An antibody Fv against bacterial 7,8-dihydroneopterin aldolase

The starting design is an antibody Fv that sits across a mostly helical face of 7,8-dihydroneopterin aldolase, a bacterial enzyme of folate synthesis. Every structure and outcome here is a prediction, with no measured affinity behind it.

Target sequence: MKGTIGLRRLRIDCIVGIHPHEREAVQPLFVDVELDRDFGPAADSESVVDTVDYSEVAAVLSQLAQERRYQLIETFAEEGAALLLERFQGVRAVRMTIAKPQAVPEADAAFVRVERERAT

Starting design: VH: EVQLVESGGGVVQPGGSLRLSCAASGFTFDDYRMSWIRQAPGKGLEWVSGITPSGALTYYRDSVKGRFTISRDNSRKTLYLQMNSLRAEDTAVYYCARANYDGILFIGLDYWGQGTTVTVSS VL: DIVMTQTPLSLPVTPGEPASISCRSNQDLTNFNGISSLEWYLQKPGQSPRLLIYKASNRYSGVPDRFSGSGAGTDFTLRISRVEAEDVGVYYCMQSLVFPRTFGQGTKVDIK

A model of the two together, with the target as the first chain:
């Protein structure tokens, strides 16, 4: 049995960007993340240890953004996806979209989308 | 008992290379982040590099980026630091340390090796 | 990089008396969960460092209760309620809010 869980529009306030004013004050990013997983033995047990806790997903991504103070949202997306695969062994693929609403004043947001799968 | 044992230090000329190893035992190595910390003679502690449990992410202080590479071999329970383009200011005792976390919350560098000495001089 | 400043750099002590070490950062160390990202380490003479305090105020396992940490934001204190001869060494604070992790300069505690 296969399924997807995720978060929509997770707000993360962090230092991000290359411009001097961006290095001195936090700004919001909005993250959509999807995690594909197999429910095999885990689905039979209904055990919390066998499921992905989406509050933990939010905390992992928030901690990463705070620690790394990324220049590029592309780098955050790539490293965030890799970290989620490392952290959650039952996950076989991660899709992540990061929106930066302050990047282009005339647009609602600039964004990046990445997908990462566990190696076979 | 948790043990970390560094090796691979030595004397090298500026521009040279060394590879440090840290052999781990007494804990599930694959579950822990690892770090390298150095201490120049008569000076304080300086964090150098870190790596996640599978090696998915690596972290460096700016002064070593592009010259040093942290890596790990979980099957051999060993942490590495490849040091290239060495400079006099890299002279130090190099410690490996286990980075302990409770969930996502950093607890600290809770176990350290004895250190291995790197001397860069002409 | 976050700069950590310790005072004093040298602290001569008499056994049985209290001691305090100050650590200041140039940035607020409070993380996204409201937790102070500040640790304390002791390096005894000829030894590797050991963890004493994490999250500014929590003693690590096996650390005697005469050691305590306090503070928040940018100002932190390590206190030893009654100094013992075995407490000599160099004490370091470290911030863990961002990479790279950064240490203070160290405070050498020594017997008068």
């Amino acid at each position: 049995m296969k399924g997807t869980i995720g978060l929509r529009r997770l707000r993360i306030d962090c230092i991000v960007g290359i411009h001097p004013h961006e290095r001195e004050a936090v700004q919001p990013l909005f993250v959509d993340v999807e995690l594909d997983r197999d429910f095999g033995p885990a689905a039979d047990s209904e055990s919390v240890v066998d499921t992905v806790d989406y509050s933990e997903v939010a905390a992992v991504l928030s901690q990463l953004a705070q620690e790394r103070r990324y220049q590029l949202i592309e780098t955050f997306a790539e490293e965030g996806a890799a970290l989620l695969l490392e952290r959650f062994q039952g996950v076989r693929a991660v899709r992540m979209t990061i929106a930066k609403p302050q990047a282009v004043p005339e647009a609602d947001a600039a964004f990046v989308r990445v997908e990462r799968e566990r190696a076979t | 008992e948790v043990q970390l044992v560094e090796s691979g230090g030595g004397v090298v000329q500026p521009g040279g290379s060394l590879r440090l190893s840290c052999a781990a035992s007494g804990f599930t190595f694959d579950d822990y982040r690892m770090s390298w910390i150095r201490q120049a003679p008569g000076k304080g502690l300086e964090w150098v590099s870190g790596i996640t449990p599978s090696g998915a992410l690596t972290y460096y202080r700016d002064s070593v980026k592009g010259r040093f590479t942290i890596s790990r071999d979980n099957s051999r329970k060993t942490l590495y630091l490849q040091m290239n383009s060495l400079r006099a200011e890299d002279t130090a005792v190099y410690y490996c340390a286990r980075a302990n976390y409770d969930g996502i919350l950093f607890i600290g560098l809770d176990y350290w090796g004895q250190g291995t000495t790197v001397t860069v001089s002409s | 990089d976050i700069v950590m400043t310790q005072t004093p750099l040298s602290l001569p002590v008499t056994p049985g008396e209290p001691a305090s070490i100050s650590c200041r950062s140039n940035q607020d160390l409070t993380n996204f969960n409201g937790i102070s990202s500040l640790e304390w380490y002791l390096q005894k003479p000829g030894q590797s460092p050991r963890l004493l305090i994490y999250k500014a105020s929590n003693r690590y396992s096996g650390v005697p209760d005469r050691f305590s940490g306090s503070g928040a934001g940018t100002d932190f204190t390590l206190r030893i309620s009654r100094v013992e001869a075995e407490d000599v060494g160099v004490y370091y604070c470290m911030q863990s809010l961002v990479f790279p992790r950064t240490f203070g300069q160290g405070t050498k505690v020594d017997i008068k």

Numbering runs sequentially along each chain. In CDR-H2, heavy T52, S54 and A56 hydrogen bond to target E86, with heavy P53 packed alongside. Heavy L57 rests on target E79 and L83, heavy Y59 on target R68, and heavy I104, from CDR-H3, on target A59 and V60.

In CDR-L1, light F32 covers target A59, S62 and Q63 and makes a backbone hydrogen bond with target Q66, while light Q27 hydrogen bonds to target R69. In CDR-L3, light L97 and V98 lie against target Q66 and R69, respectively. Light F99 pairs backbone to backbone with target E67, which also forms a salt bridge with light R101. This design is our first template, the best so far, on which changes are made and judged.

The first design changes heavy T to Y at position 52 and G to Q at 103, and light F to H at both 32 and 99. It scores far below the template. No reliable pose emerges, so we can reason only from the old contacts. Tyrosine may be too long to reproduce the threonine's bond to target E86, and both histidines offer less nonpolar surface.

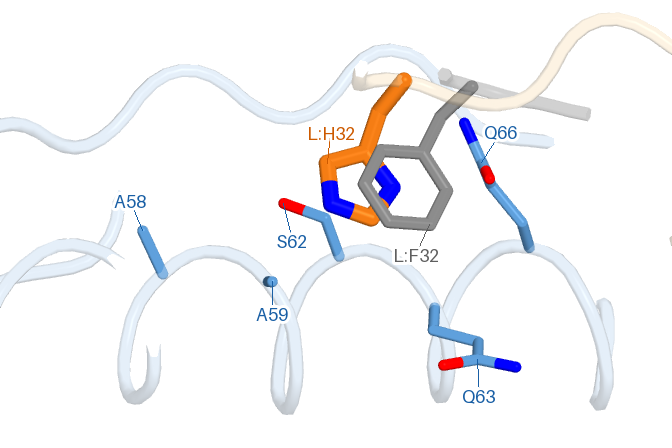
Light F to H at 32 near target A59, S62, Q63 and Q66, with the old side chain gray, the new one orange and the target blue. These views use one predicted model apiece and draw its polar contacts as dashes; the description keeps to bonds found in a majority of the models.

Next come heavy S to V at 54 and L to D at 57, with light F to L at 32 and F to T at 99. This scores far below the template and has no settled placement. Aspartate would put a negative charge beside target E79, and two aromatic contacts go with it, so there are several suspects.

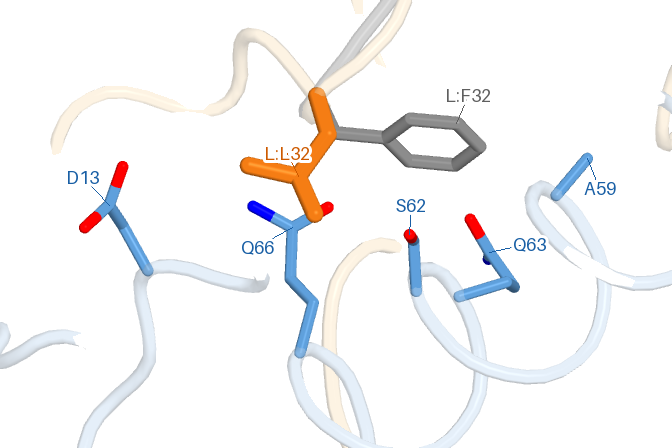
Light F to L at 32, laid onto the template's pose near target A59, S62, Q63 and Q66.

Heavy T to S at 58 with light F to R at 32 also scores far below. The threonine only grazes target R68, so I suspect the arginine, a flexible, charged replacement for a ring lying against the helix, though there is no trustworthy pose to check.

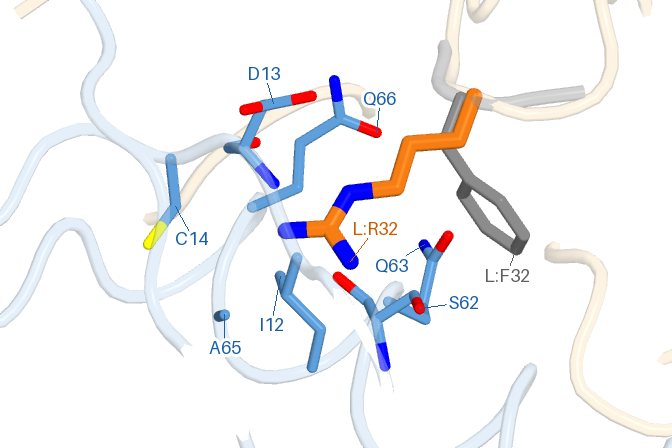
Light F to R at 32, overlaid on the template's pose beside target S62, Q63 and Q66.

The fourth design takes heavy P to E at 53 and Y to H at 101, plus light F to P at 32 and L to W at 97. Its score falls far below the template's, and its position is uncertain. Glutamate could repel target E86, while proline constrains a backbone that was bonded to target Q66.

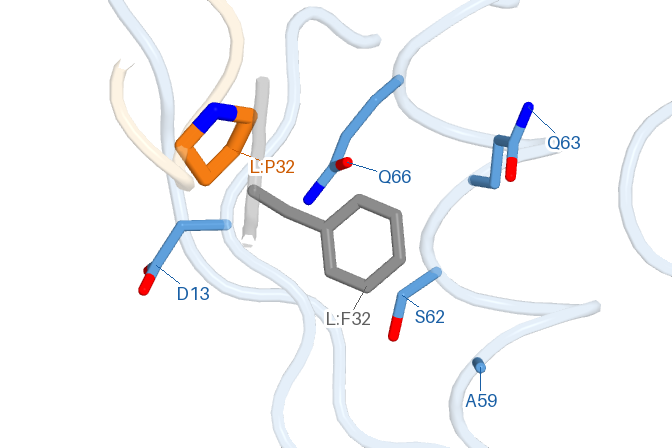
Light F to P at 32 with target A59, S62, Q63 and Q66.

Four heavy changes follow: S to R at 54, L to A at 57, Y to N at 59 and I to P at 104. Together they score far below the template, without a convincing pose. Arginine might seem a natural partner for target E86, but any benefit could be swamped by lost packing on target L83, R68 and V60.

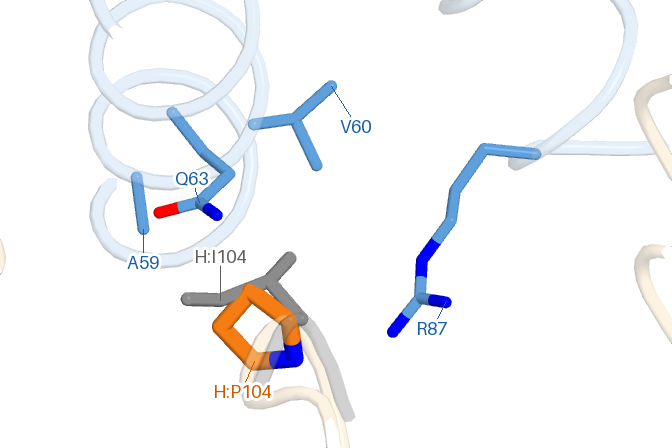
Heavy I to P at 104, placed on the template's pose near target A59, V60, Q63 and R87.

With heavy P to F at 53 and G to F at 55, and light Q to E at 27 and R to F at 101, the design scores far below. Its docking is unresolved. Two rings may crowd the turn around target E86, and phenylalanine cannot keep the salt bridge to target E67.

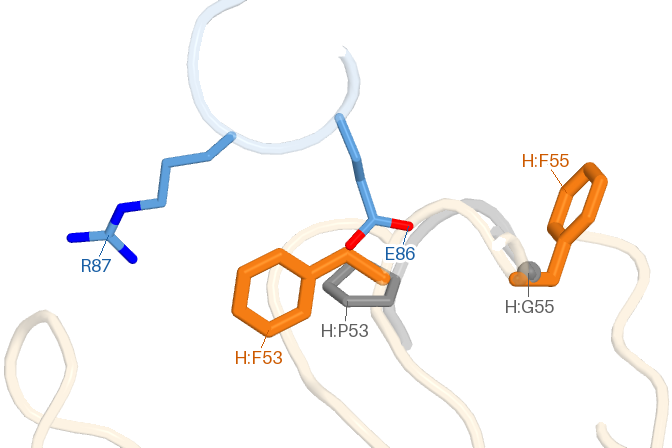
Heavy P to F at 53 and G to F at 55, laid onto the template's pose by target E86 and R87.

The seventh design changes heavy R to G at 33, L to G at 57, Y to N at 59 and G to S at 103. Again the score is far below, with no dependable pose. Positions 33 and 103 hardly meet the target, so the lost cover over target E79, L83 and R68 is the likelier cause.

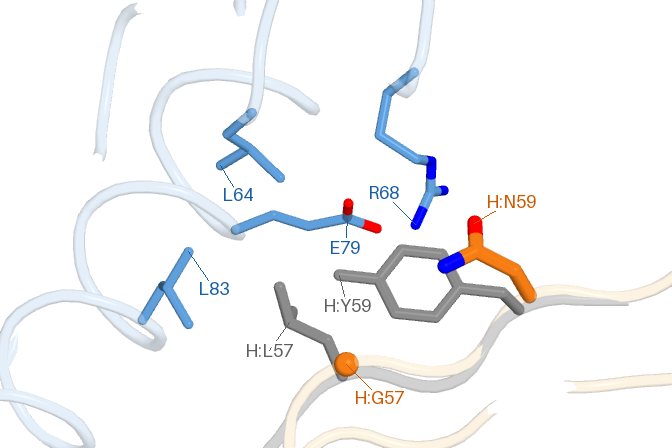
Heavy L to G at 57 and Y to N at 59, overlaid on the template's pose with target L64, R68, E79 and L83.

Pairing heavy I to Y at 104 with light F to L at 32 gives a score far below the template. Both original residues touch target A59. Tyrosine may be too bulky there, or leucine a poor substitute for a flat ring; the unresolved pose cannot tell us which.

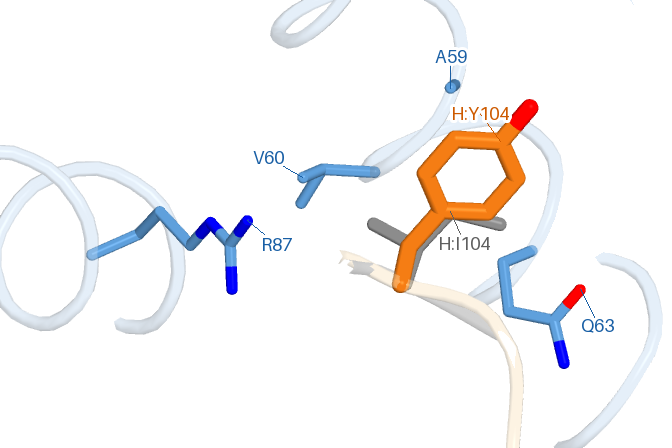
Heavy I to Y at 104, set on the template's pose beside target A59, V60, Q63 and R87.

Heavy L to I at 57 and light V to I at 98 together score far below. Even these conservative changes leave no credible pose. Moving the branch point may spoil the fit on target E79 and L83, but the old contacts do not really explain so large a drop.

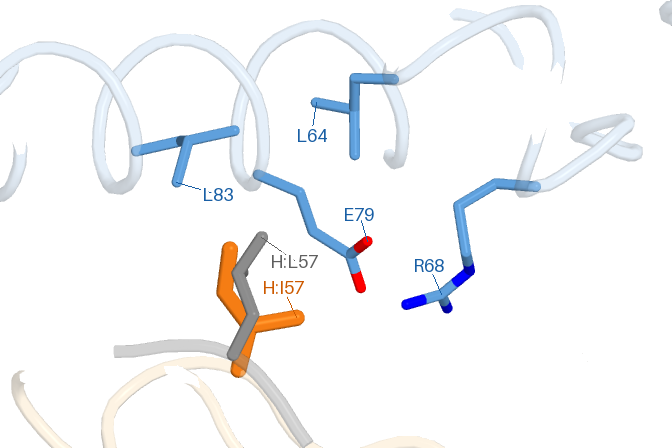
Heavy L to I at 57, laid onto the template's pose near target L64, R68, E79 and L83.

The tenth design has heavy T to H at 52 and S to H at 54, with light L to H at 97 and F to K at 99. It scores far below and cannot be placed reliably. Both hydroxyls facing target E86 are gone, and lysine, though opposite in charge to target E67, may not replace a ring's packing.

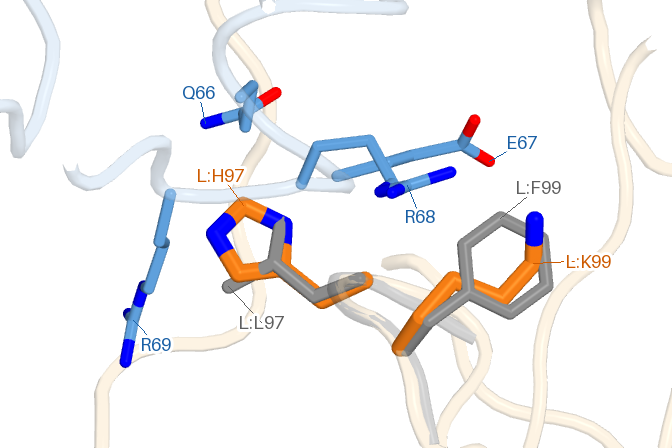
Light F to K at 99 and L to H at 97, overlaid on the template's pose along target Q66 to R69.

Changing heavy I to G at 104 and light V to I at 98 puts the score far below the template's. No firm pose results. Glycine leaves nothing to cover target A59 and V60, although the light isoleucine, now in two poor designs, could also be responsible.

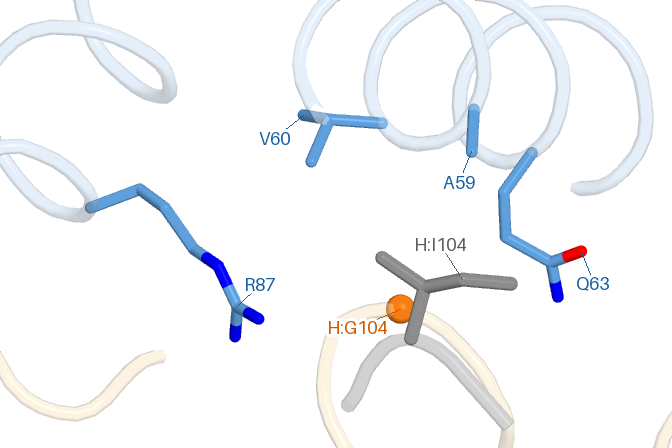
Heavy I to G at 104, placed on the template's pose near target A59, V60, Q63 and R87.

Heavy S to L at 54 with light F to Y at 32 scores above the template and replaces it. The leucine gives up the serine's side-chain hydrogen bond to target E86 but keeps the backbone bond and the packing, so that hydroxyl is dispensable here. The tyrosine retains the backbone bond to target Q66 and now packs on S62, Q63 and Q66, leaving A59. A six-membered ring with a polar tip plausibly suits this polar stretch, but neither change is tested alone.

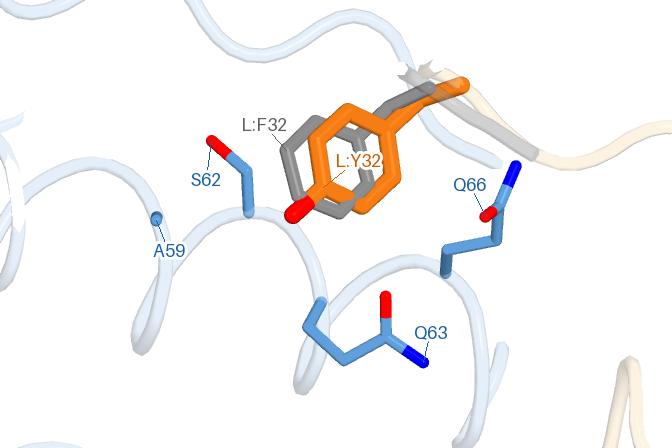
Light F to Y at 32 with target A59, S62, Q63 and Q66.

On this new template, heavy I to V at 104 and light F to Y at 99 score about level, and are not kept. Valine reaches the same target residues as isoleucine, now A59, V60 and Q63. Tyrosine preserves both the packing and the backbone pairing with target E67, so the unchanged contacts fit the unchanged result.

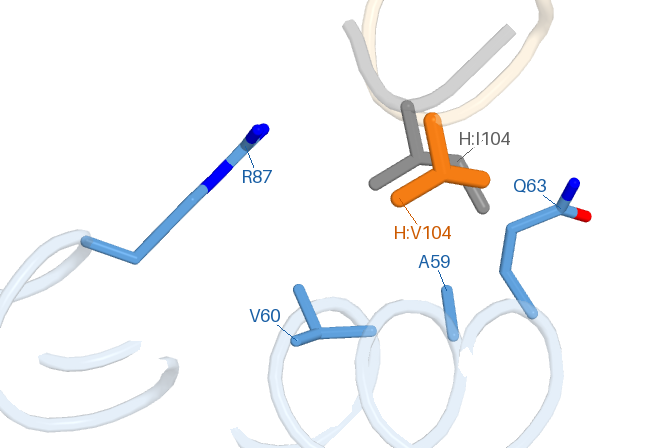
Heavy I to V at 104 beside target A59, V60, Q63 and R87.

The fourteenth design combines heavy P to N at 53 and I to D at 104 with light N to L at 33 and F to Y at 99. It scores above the template, and all four changes carry forward. The proline had only brushed target E86 in the template; asparagine, which has the backbone NH that proline lacks, makes a backbone hydrogen bond to it. Aspartate loses target Q63 but still packs on A59 and V60 and gains a salt bridge to R87. Light 33 has no stable contact before or after, light Y99 holds target E67 as before, and light V98 now packs there too. The two new polar bonds are the likeliest source of the gain, though neither is isolated.

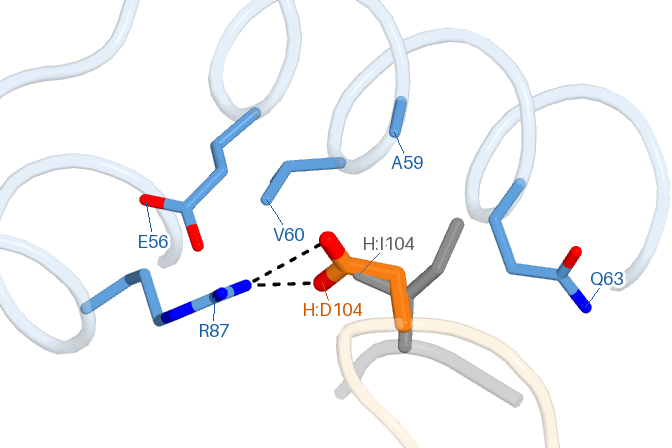
Heavy I to D at 104 among target E56, A59, V60, Q63 and R87.

Then come heavy L to I at 57 and G to S at 103, with light N to P at 31 and Y to R at 99. This scores far below the template and loses a well-defined pose. Heavy 103 and light 31 only skim the target, which points toward the altered packing on target E79 and L83 or the missing ring against E67, although proline could also distort CDR-L1.

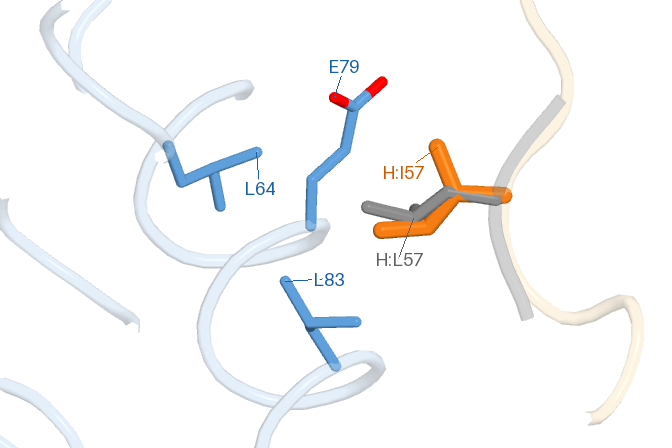
Heavy L to I at 57, laid onto the template's pose with target L64, E79 and L83.

The best design overall is the fourteenth, which scores far above the start and has a confidently predicted interface. It carries heavy N53, L54 and D104 and light Y32, L33 and Y99.

Final design: VH: EVQLVESGGGVVQPGGSLRLSCAASGFTFDDYRMSWIRQAPGKGLEWVSGITNLGALTYYRDSVKGRFTISRDNSRKTLYLQMNSLRAEDTAVYYCARANYDGDLFIGLDYWGQGTTVTVSS VL: DIVMTQTPLSLPVTPGEPASISCRSNQDLTNYLGISSLEWYLQKPGQSPRLLIYKASNRYSGVPDRFSGSGAGTDFTLRISRVEAEDVGVYYCMQSLVYPRTFGQGTKVDIK

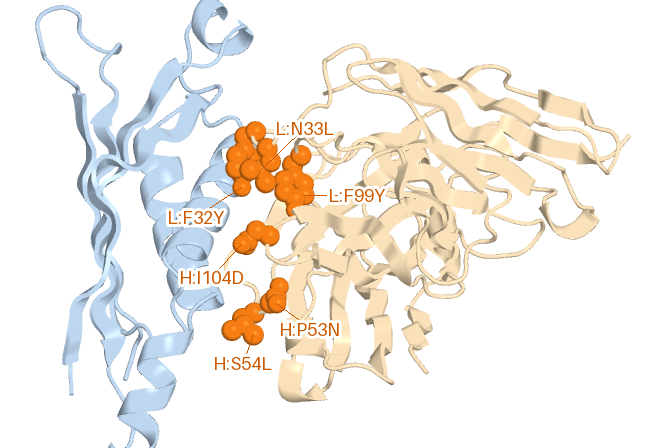
The whole final complex, with the target pale blue, the binder pale orange and side chains that differ from the start as orange spheres.

The predictions favor a binder that holds both target glutamates, E86 and E67. For E86, that means backbone hydrogen bonds from heavy 53 through 56, supported by threonine at 52. For E67, it means arginine at light 101 and phenylalanine or tyrosine at light 99. Light 32 appears to want one of the same two rings against target S62 and Q63, with tyrosine in the best design. Heavy 104 suits a modest side chain that covers target A59 and V60, with aspartate also reaching R87. Heavy L57 on target E79 and L83, heavy Y59 on R68, and light Q27, L97 and V98 along target Q66 to R69 are best retained.

The predictions argue against other residues at light 32 and 99, any replacement of heavy L57, bulky rings in the CDR-H2 turn, and glycine, proline or tyrosine at heavy 104. Each of these appears only alongside other changes, so these cautions remain inferences.